User: The target is an HTH lysR-type domain-containing protein from Actinomycetes.

Target sequence: MDVTLLSAFVRVSEIGSISEAAPVLGYSQPGLSQRIQSLERRLGCRLFERGPQGVQLTDTGAAVLPYARILLTVADELAATARRPVG

Starting antibody Fv, numbered sequentially along each chain: VH: QVQLVESGPEMRKPGESLKISCKTSGYTSLPYLLAWVRQLPGKGLQWMGIIVPKLGIIRYHPSVQGHVTMSTDSSLTTAYLQWSSLKASDTGIYYCAREDDPLIGNRALGSWGQGTLVTVSS VL: DIQLTQSPDSLAVSLGERATINCKSSQSLFHKDLGHNLLAWYQHKSGQPPKLLFFWASNRASGVSDRFSGSGSGTDFTLTIDNLQAEDVALYYCQHGNLFQMNFGQGTKLEIK

Co-folded model of the target and the binder:
């Protein structure tokens, strides 16, 4: 599971729009959409649905989101630990 | 909508055991973060430990590692803080606190218990 | 381990004036993948539990007066209270939290001059 896919999911859920999230995250709109679709394929579920004002989480998306945030936090600590000298 | 209710005040002598509790409601089916934070006399707020009950994640502050134990009940709605052998220096106020909404996951402590006063004196 | 240093340790400010409290972190608190500065502010009044004021440095918690503002990024953060009221007398703490630590600054005592 690539941390960039999880980050894309988290950030799109906060911004509520792929078109608005793409420039903020440094992606083209198709590139960001493909990252979300790739994550959905790996999880076997839809994380977003079309809403009146862009995208919003599905029930499954809302259940998954807290885990995505936790994984990103743990990934950062893994990297920090790898850089720490062993005493 | 998140609520935390702590057990009542405790008085003990050094060397005695103690288990205090924190009952929480709201969003407990999600992997919520709960922390124990204490305030010793004349000191500021100090975190003691972090628990994510649903995931079995537990992290202690080094100053209390080996001195206290954190746990939860099987329903993951009651958190416990336990000493096997209290010291006079454990006298203080003990808060449980948690993030309000795991969907936001801001790791900030939006909801706090009322605090449990623990007095340890000979 | 991340250390947070607040300044000043205490201040007295006249009613209706502005109070400014600073928090400096030993390391950047910006999390690239989450997209936020992981810094919170708390108010702690005597006889009450602490109350969350801001998370992610500048995001106002529910029920917090618009006289309060949080700002800053990276290693330097500021809590500002405009139009100071008697009810604002309290200890104020900055805090950094994740799954591994929940470090608080040493606290700042705010009083009415």
């Amino acid at each position: 599971m690539d941390v960039t896919l999880l980050s894309a999911f988290v950030r799109v859920s906060e911004i509520g729009s792929i078109s608005e999230a793409a420039p903020v995250l440094g992606y083209s709109q198709p590139g960001l959409s493909q990252r979300i679709q790739s994550l959905e394929r790996r999880l076997g579920c839809r994380l977003f649905e079309r809403g009146p004002q862009g995208v919003q989480l599905t029930d499954t998306g809302a259940a998954v989101l807290p885990y995505a945030r936790i994984l990103l936090t743990v990934a950062d600590e893994l990297a920090a630990t790898a850089r720490r000298p062993v005493g | 909508q998140v609520q935390l209710v702590e057990s009542g005040p405790e008085m003990r002598k050094p060397g005695e055991s103690l288990k205090i509790s924190c009952k929480t409601s709201g969003y407990t089916s999600l992997p919520y973060l709960l922390a124990w934070v204490r305030q010793l006399p004349g000191k500021g707020l100090q975190w003691m430990g972090i628990i994510v009950p649903k995931l079995g994640i537990i992290r202690y502050h080094p100053s209390v590692q080996g001195h206290v134990t954190m746990s939860t009940d099987s329903s993951l709605t009651t958190a416990y803080l336990q000493w096997s052998s209290l010291k006079a220096s454990d006298t203080g106020i003990y808060y449980c606190a948690r993030e309000d909404d795991p969907l936001i996951g801001n790791r900030a402590l939006g909801s706090w218990g009322q605090g449990t006063l623990v007095t340890v004196s000979s | 381990d991340i250390q947070l240093t607040q300044s000043p340790d205490s201040l007295a400010v006249s009613l209706g004036e502005r109070a400014t409290i600073n928090c400096k972190s030993s390391q950047s608190l910006f999390h690239k993948d989450l997209g936020h500065n992981l810094l919170a502010w708390y108010q702690h009044k005597s006889g009450q539990p602490p109350k969350l004021l801001f998370f992610w440095a500048s995001n106002r918690a529910s029920g917090v007066s618009d006289r309060f503002s949080g700002s800053g990024s990276g290693t330097d953060f500021t809590l500002t209270i405009d139009n100071l009221q008697a009810e604002d007398v309290a200890l104020y703490y900055c805090q950094h939290g994740n799954l591994f630590q929940m470090n608080f600054g040493q606290g700042t005592k705010l009083e009415i001059k």

Model: All structures here are computer models, and every effect on binding is predicted by evaluating those models rather than measured.

User: What does heavy Ile104Glu do?

Model: It gives a predicted loss. In CDR-H3, heavy Ile104 hydrogen-bonds through its backbone to target Arg69. Glutamate might seem a natural partner for arginine, but this candidate has no reliable pose, perhaps because the loop tolerates charge poorly here.

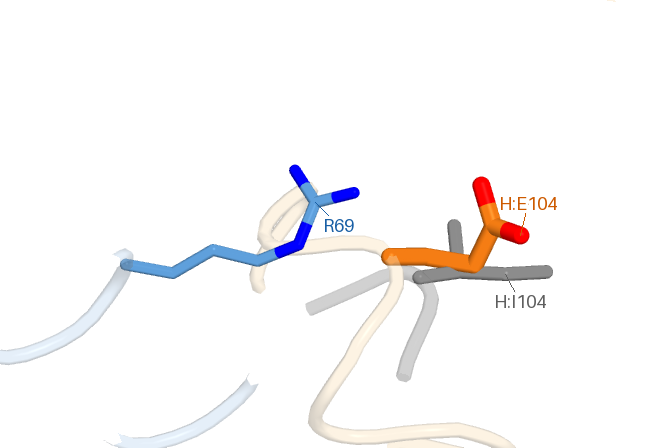
Heavy Ile104Glu overlaid on the parent's pose, with the old side chain gray, the new one orange and target Arg69 blue. Dashes in these pictures mark polar contacts in a single prediction; the description keeps to bonds found in a majority of the models.

User: What about light Phe100Arg?

Model: The calculation disfavors it. The CDR-L3 phenylalanine rests against target Val74 and Glu77, whereas arginine leaves the binding mode uncertain. The ring's packing may matter more than a possible salt bridge.

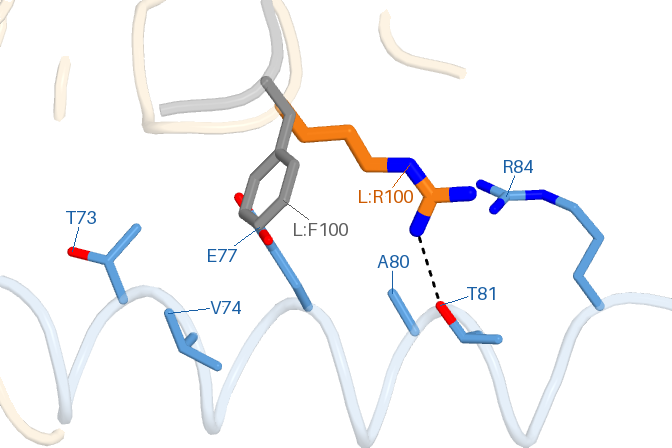
Light Phe100Arg near target Thr73, Val74 and Glu77.

User: How does heavy Pro31Val fare?

Model: The predicted loss is large. This CDR-H1 proline sits against target Pro66, Tyr67 and Ile70, and with valine no dependable pose emerges. Both are nonpolar, so valine's branching beside the backbone may be the difficulty.

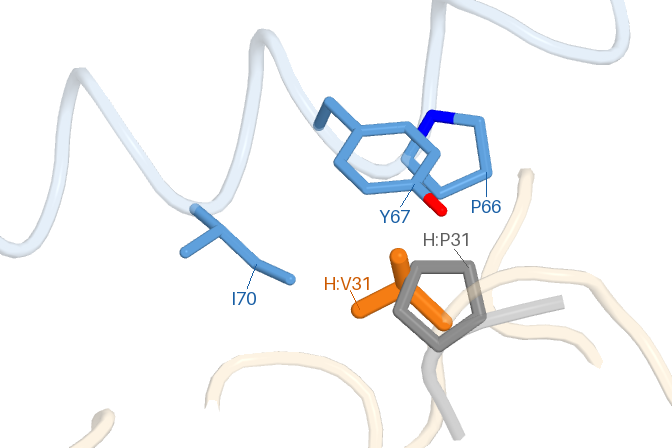
Heavy Pro31Val overlaid on the parent's pose, with target Pro66, Tyr67 and Ile70.

User: And light Asp33Tyr?

Model: It is a predicted gain and becomes the parent. In CDR-L1, the aspartate touches target Leu72 and makes a backbone hydrogen bond to target Ser7. Tyrosine keeps both and also packs against target Val3 and Ser7. An aromatic ring probably suits this largely nonpolar patch better than a carboxylate.

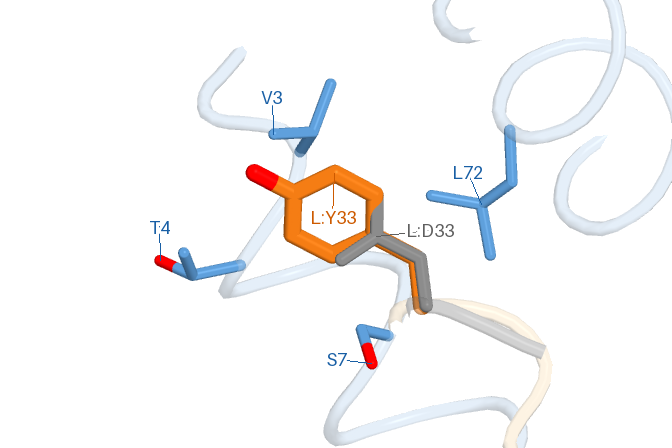
Light Asp33Tyr with target Val3, Ser7 and Leu72.

User: What happens with heavy Leu30Tyr?

Model: The prediction is about level, so the parent stays. The CDR-H1 leucine touches target Pro66, and tyrosine extends to target Ala62 and Ala63 as well. Covering more surface brings no evident benefit here.

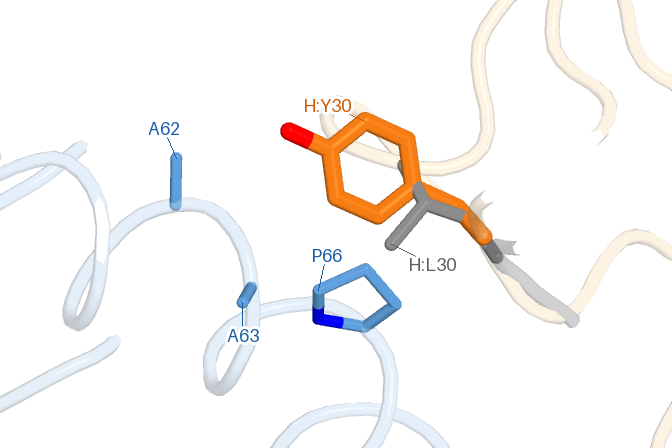
Heavy Leu30Tyr with target Ala62, Ala63 and Pro66.

User: What does light His31Thr do?

Model: The calculation favors it, and it is carried forward. Histidine contacts target Leu72 and Asp76, while threonine keeps only Asp76. Nearby, light Lys32 gains a backbone hydrogen bond to target Asp76, light Tyr33 reaches target Ala75, and light Gln27 meets target Arg84. Packing is lost between light Tyr33 and target Ser7, and between light Leu34 and target Arg69. The smaller residue may let CDR-L1 settle against the helix.

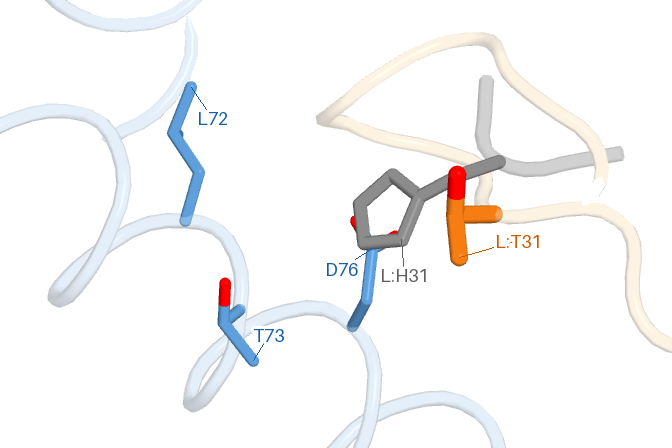
Light His31Thr with target Leu72, Thr73 and Asp76.

User: How about light His36Asn?

Model: It is strongly disfavored by the calculation. The CDR-L1 histidine lies against target Glu14 and hydrogen-bonds to it, but asparagine only grazes it, probably being too short. Light Gln27 also leaves target Arg84.

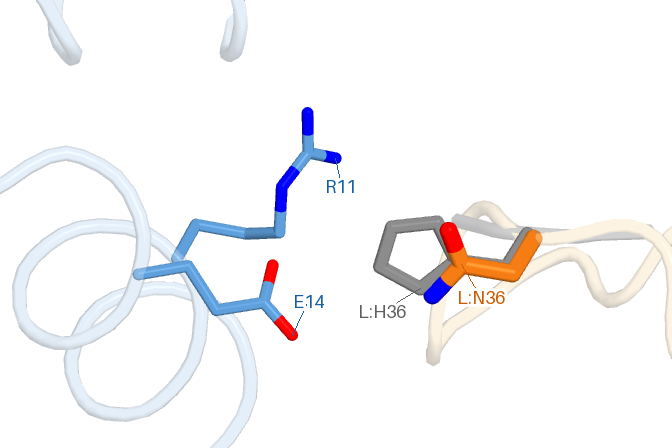
Light His36Asn with target Arg11 and Glu14.

User: And light Asn98Lys?

Model: That brings a predicted loss. The CDR-L3 asparagine only brushes target Thr73 and Glu77, and lysine finds no lasting partner. Neighboring light Leu99 trades target Ile70 and Thr73 for Glu77, a shift that may outweigh a new hydrogen bond from heavy Arg107 to target Thr73.

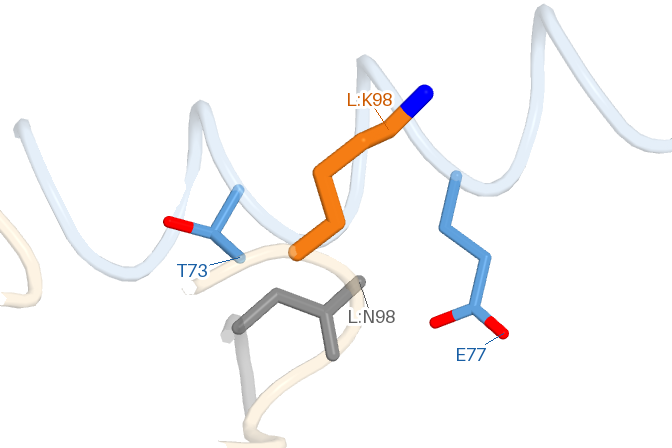
Light Asn98Lys with target Thr73 and Glu77.

User: What comes of light Leu34Tyr?

Model: The calculation is essentially neutral, and leucine stays. Either CDR-L1 residue touches target Leu72 and forms a backbone hydrogen bond to target Asp76. Tyrosine adds one to target Arg11 but gives up target Thr73. Elsewhere, heavy Arg107 bonds to target Arg69 and Thr73, while heavy Leu103 leaves target Leu65. These exchanges may cancel.

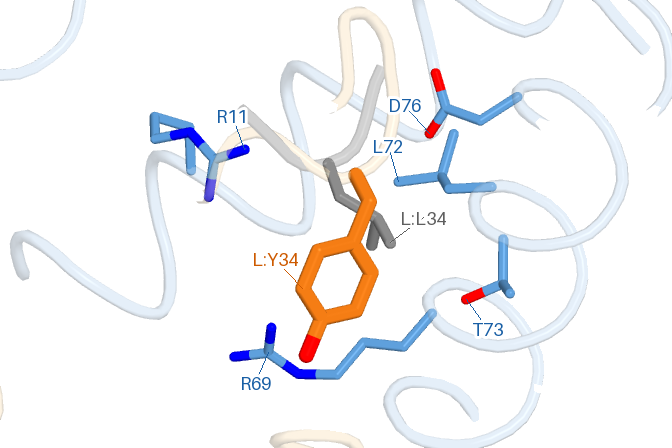
Light Leu34Tyr with target Arg11, Leu72, Thr73 and Asp76.

User: How does heavy Pro31Met compare?

Model: It is predicted to be about even with the parent and is not kept. Methionine covers target Pro66, Tyr67 and Ile70, as proline does. Its flexible, unbranched chain may fit where valine struggles, although the parents differ.

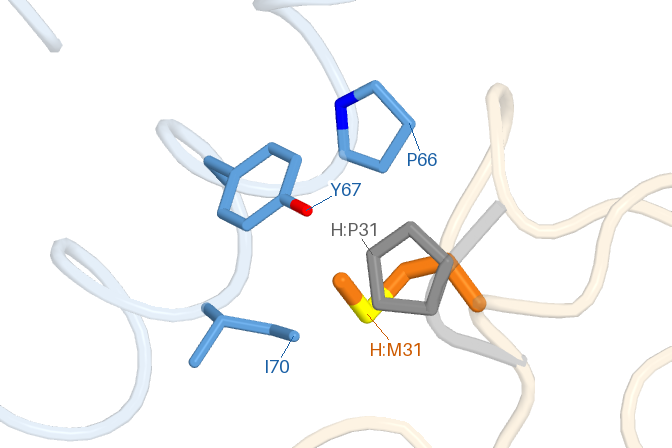
Heavy Pro31Met with target Pro66, Tyr67 and Ile70.

User: What about light Asn98Val?

Model: The calculation disfavors it. Valine loses even asparagine's faint touch on the target, and light Leu99 again moves from target Ile70 and Thr73 to Glu77. Since lysine and valine cause the same shift, asparagine probably helps shape CDR-L3.

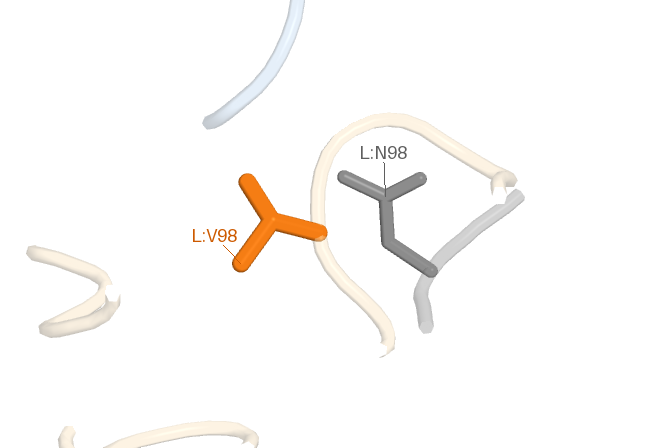
Light Asn98Val, with the parent overlaid on the new pose and no target residue close enough to draw.

User: What does heavy Arg107Tyr do?

Model: It gives a large predicted gain and becomes the parent. The CDR-H3 arginine merely skims target Arg69, Ile70 and Thr73, while tyrosine both packs against Thr73 and hydrogen-bonds to it. A stiff, neutral ring near target Arg69 plausibly fits better than another positive charge. The gain comes despite heavy Pro102 leaving target Pro66 and light Gln27 leaving target Arg84.

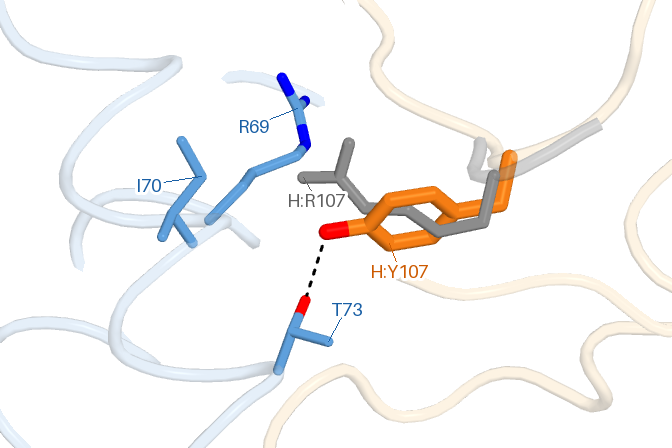
Heavy Arg107Tyr with target Arg69, Ile70 and Thr73.

User: And light Leu99Tyr?

Model: A large loss is predicted. Both CDR-L3 side chains contact target Ile70 and Thr73, but with tyrosine, heavy Pro31 loses target Ile70. Crowding is possible, though the contacts hardly explain so large an effect.

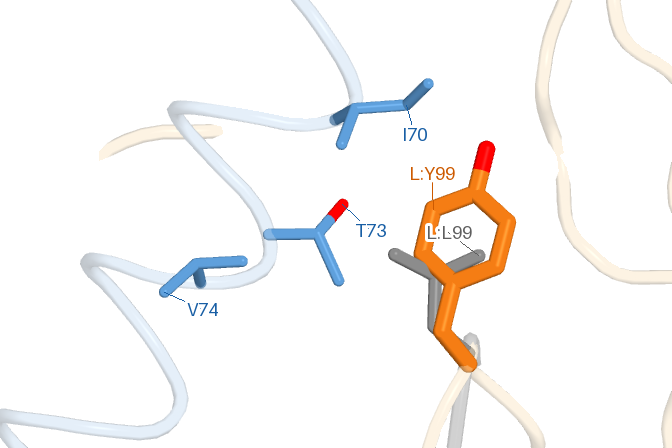
Light Leu99Tyr with target Ile70, Thr73 and Val74.

User: What happens with light Thr31His?

Model: The calculation strongly disfavors this reversal. Histidine still touches target Asp76, but light Lys32 and Tyr33 lose their backbone hydrogen bonds to it, and light Tyr33 leaves target Ala75. Renewed packing by heavy Leu55 and Pro102 does not compensate. This supports the idea that threonine helps seat the loop.

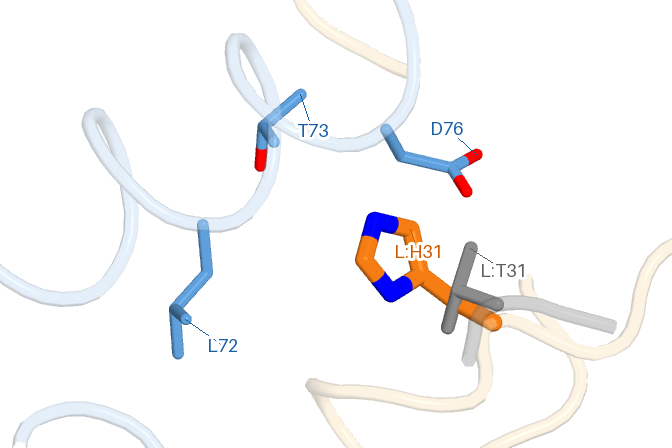
Light Thr31His with target Leu72, Thr73 and Asp76.

User: How does light Gly35Thr fare?

Model: The prediction barely moves, so glycine stays. In CDR-L1 it scarcely reaches target Arg11, whereas threonine hydrogen-bonds to that residue, as light His36 now does too. Such bonds may only replace ones made with water.

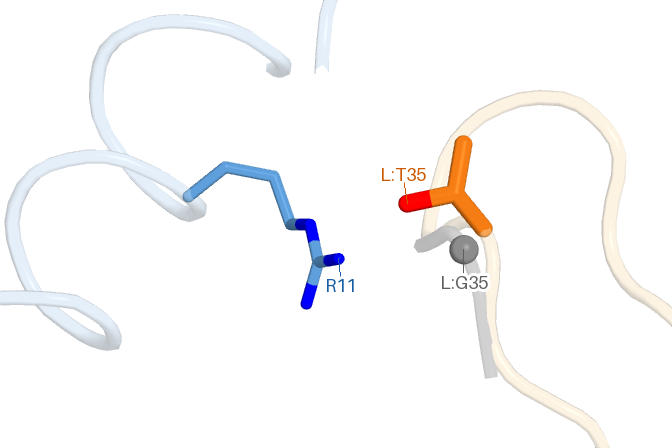
Light Gly35Thr with target Arg11.

User: What about heavy Ile104Leu?

Model: It makes no appreciable predicted difference, and the parent stands. Leucine preserves the backbone hydrogen bond to target Arg69. Together with the glutamate result, this suggests that a nonpolar side chain supports the loop here, whatever its exact shape.

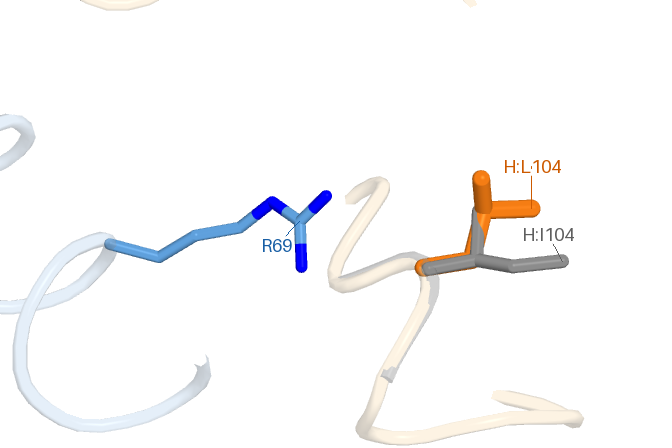
Heavy Ile104Leu with target Arg69.

User: Which design is best overall, and what does this target want?

Model: The best carries light His31Thr/Asp33Tyr and heavy Arg107Tyr. It is a large predicted gain over the start, with a confidently modelled interface.

Final sequence: VH: QVQLVESGPEMRKPGESLKISCKTSGYTSLPYLLAWVRQLPGKGLQWMGIIVPKLGIIRYHPSVQGHVTMSTDSSLTTAYLQWSSLKASDTGIYYCAREDDPLIGNYALGSWGQGTLVTVSS VL: DIQLTQSPDSLAVSLGERATINCKSSQSLFTKYLGHNLLAWYQHKSGQPPKLLFFWASNRASGVSDRFSGSGSGTDFTLTIDNLQAEDVALYYCQHGNLFQMNFGQGTKLEIK

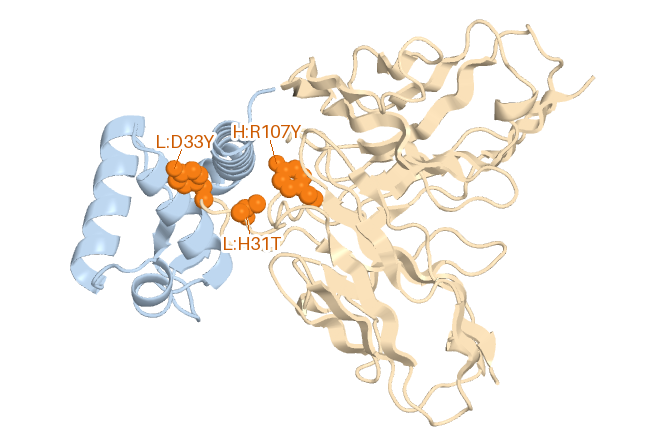
The final complex, with the target pale blue, the antibody pale orange and the changed side chains as orange spheres.

The predictions favor mostly nonpolar coverage of the target helix around Pro66, Tyr67, Ile70 and Thr73. That means proline or methionine at heavy 31, leucine at light 99, phenylalanine at light 100 beside target Glu77, and tyrosine at heavy 107 to pack on and bond to target Thr73. Isoleucine or leucine suits heavy 104, whose backbone, with that of heavy Leu103, holds target Arg69.

In CDR-L1, they favor tyrosine at light 33 against target Val3 and Leu72, threonine at light 31 so the neighboring backbone can meet target Asp76, and histidine at light 36 for target Glu14.

They disfavor charge at heavy 104 or light 100, valine at heavy 31, histidine at light 31, asparagine at light 36, tyrosine at light 99, and lysine or valine in place of light Asn98. Extra contacts at heavy 30 or with target Arg11 bring no clear predicted gain.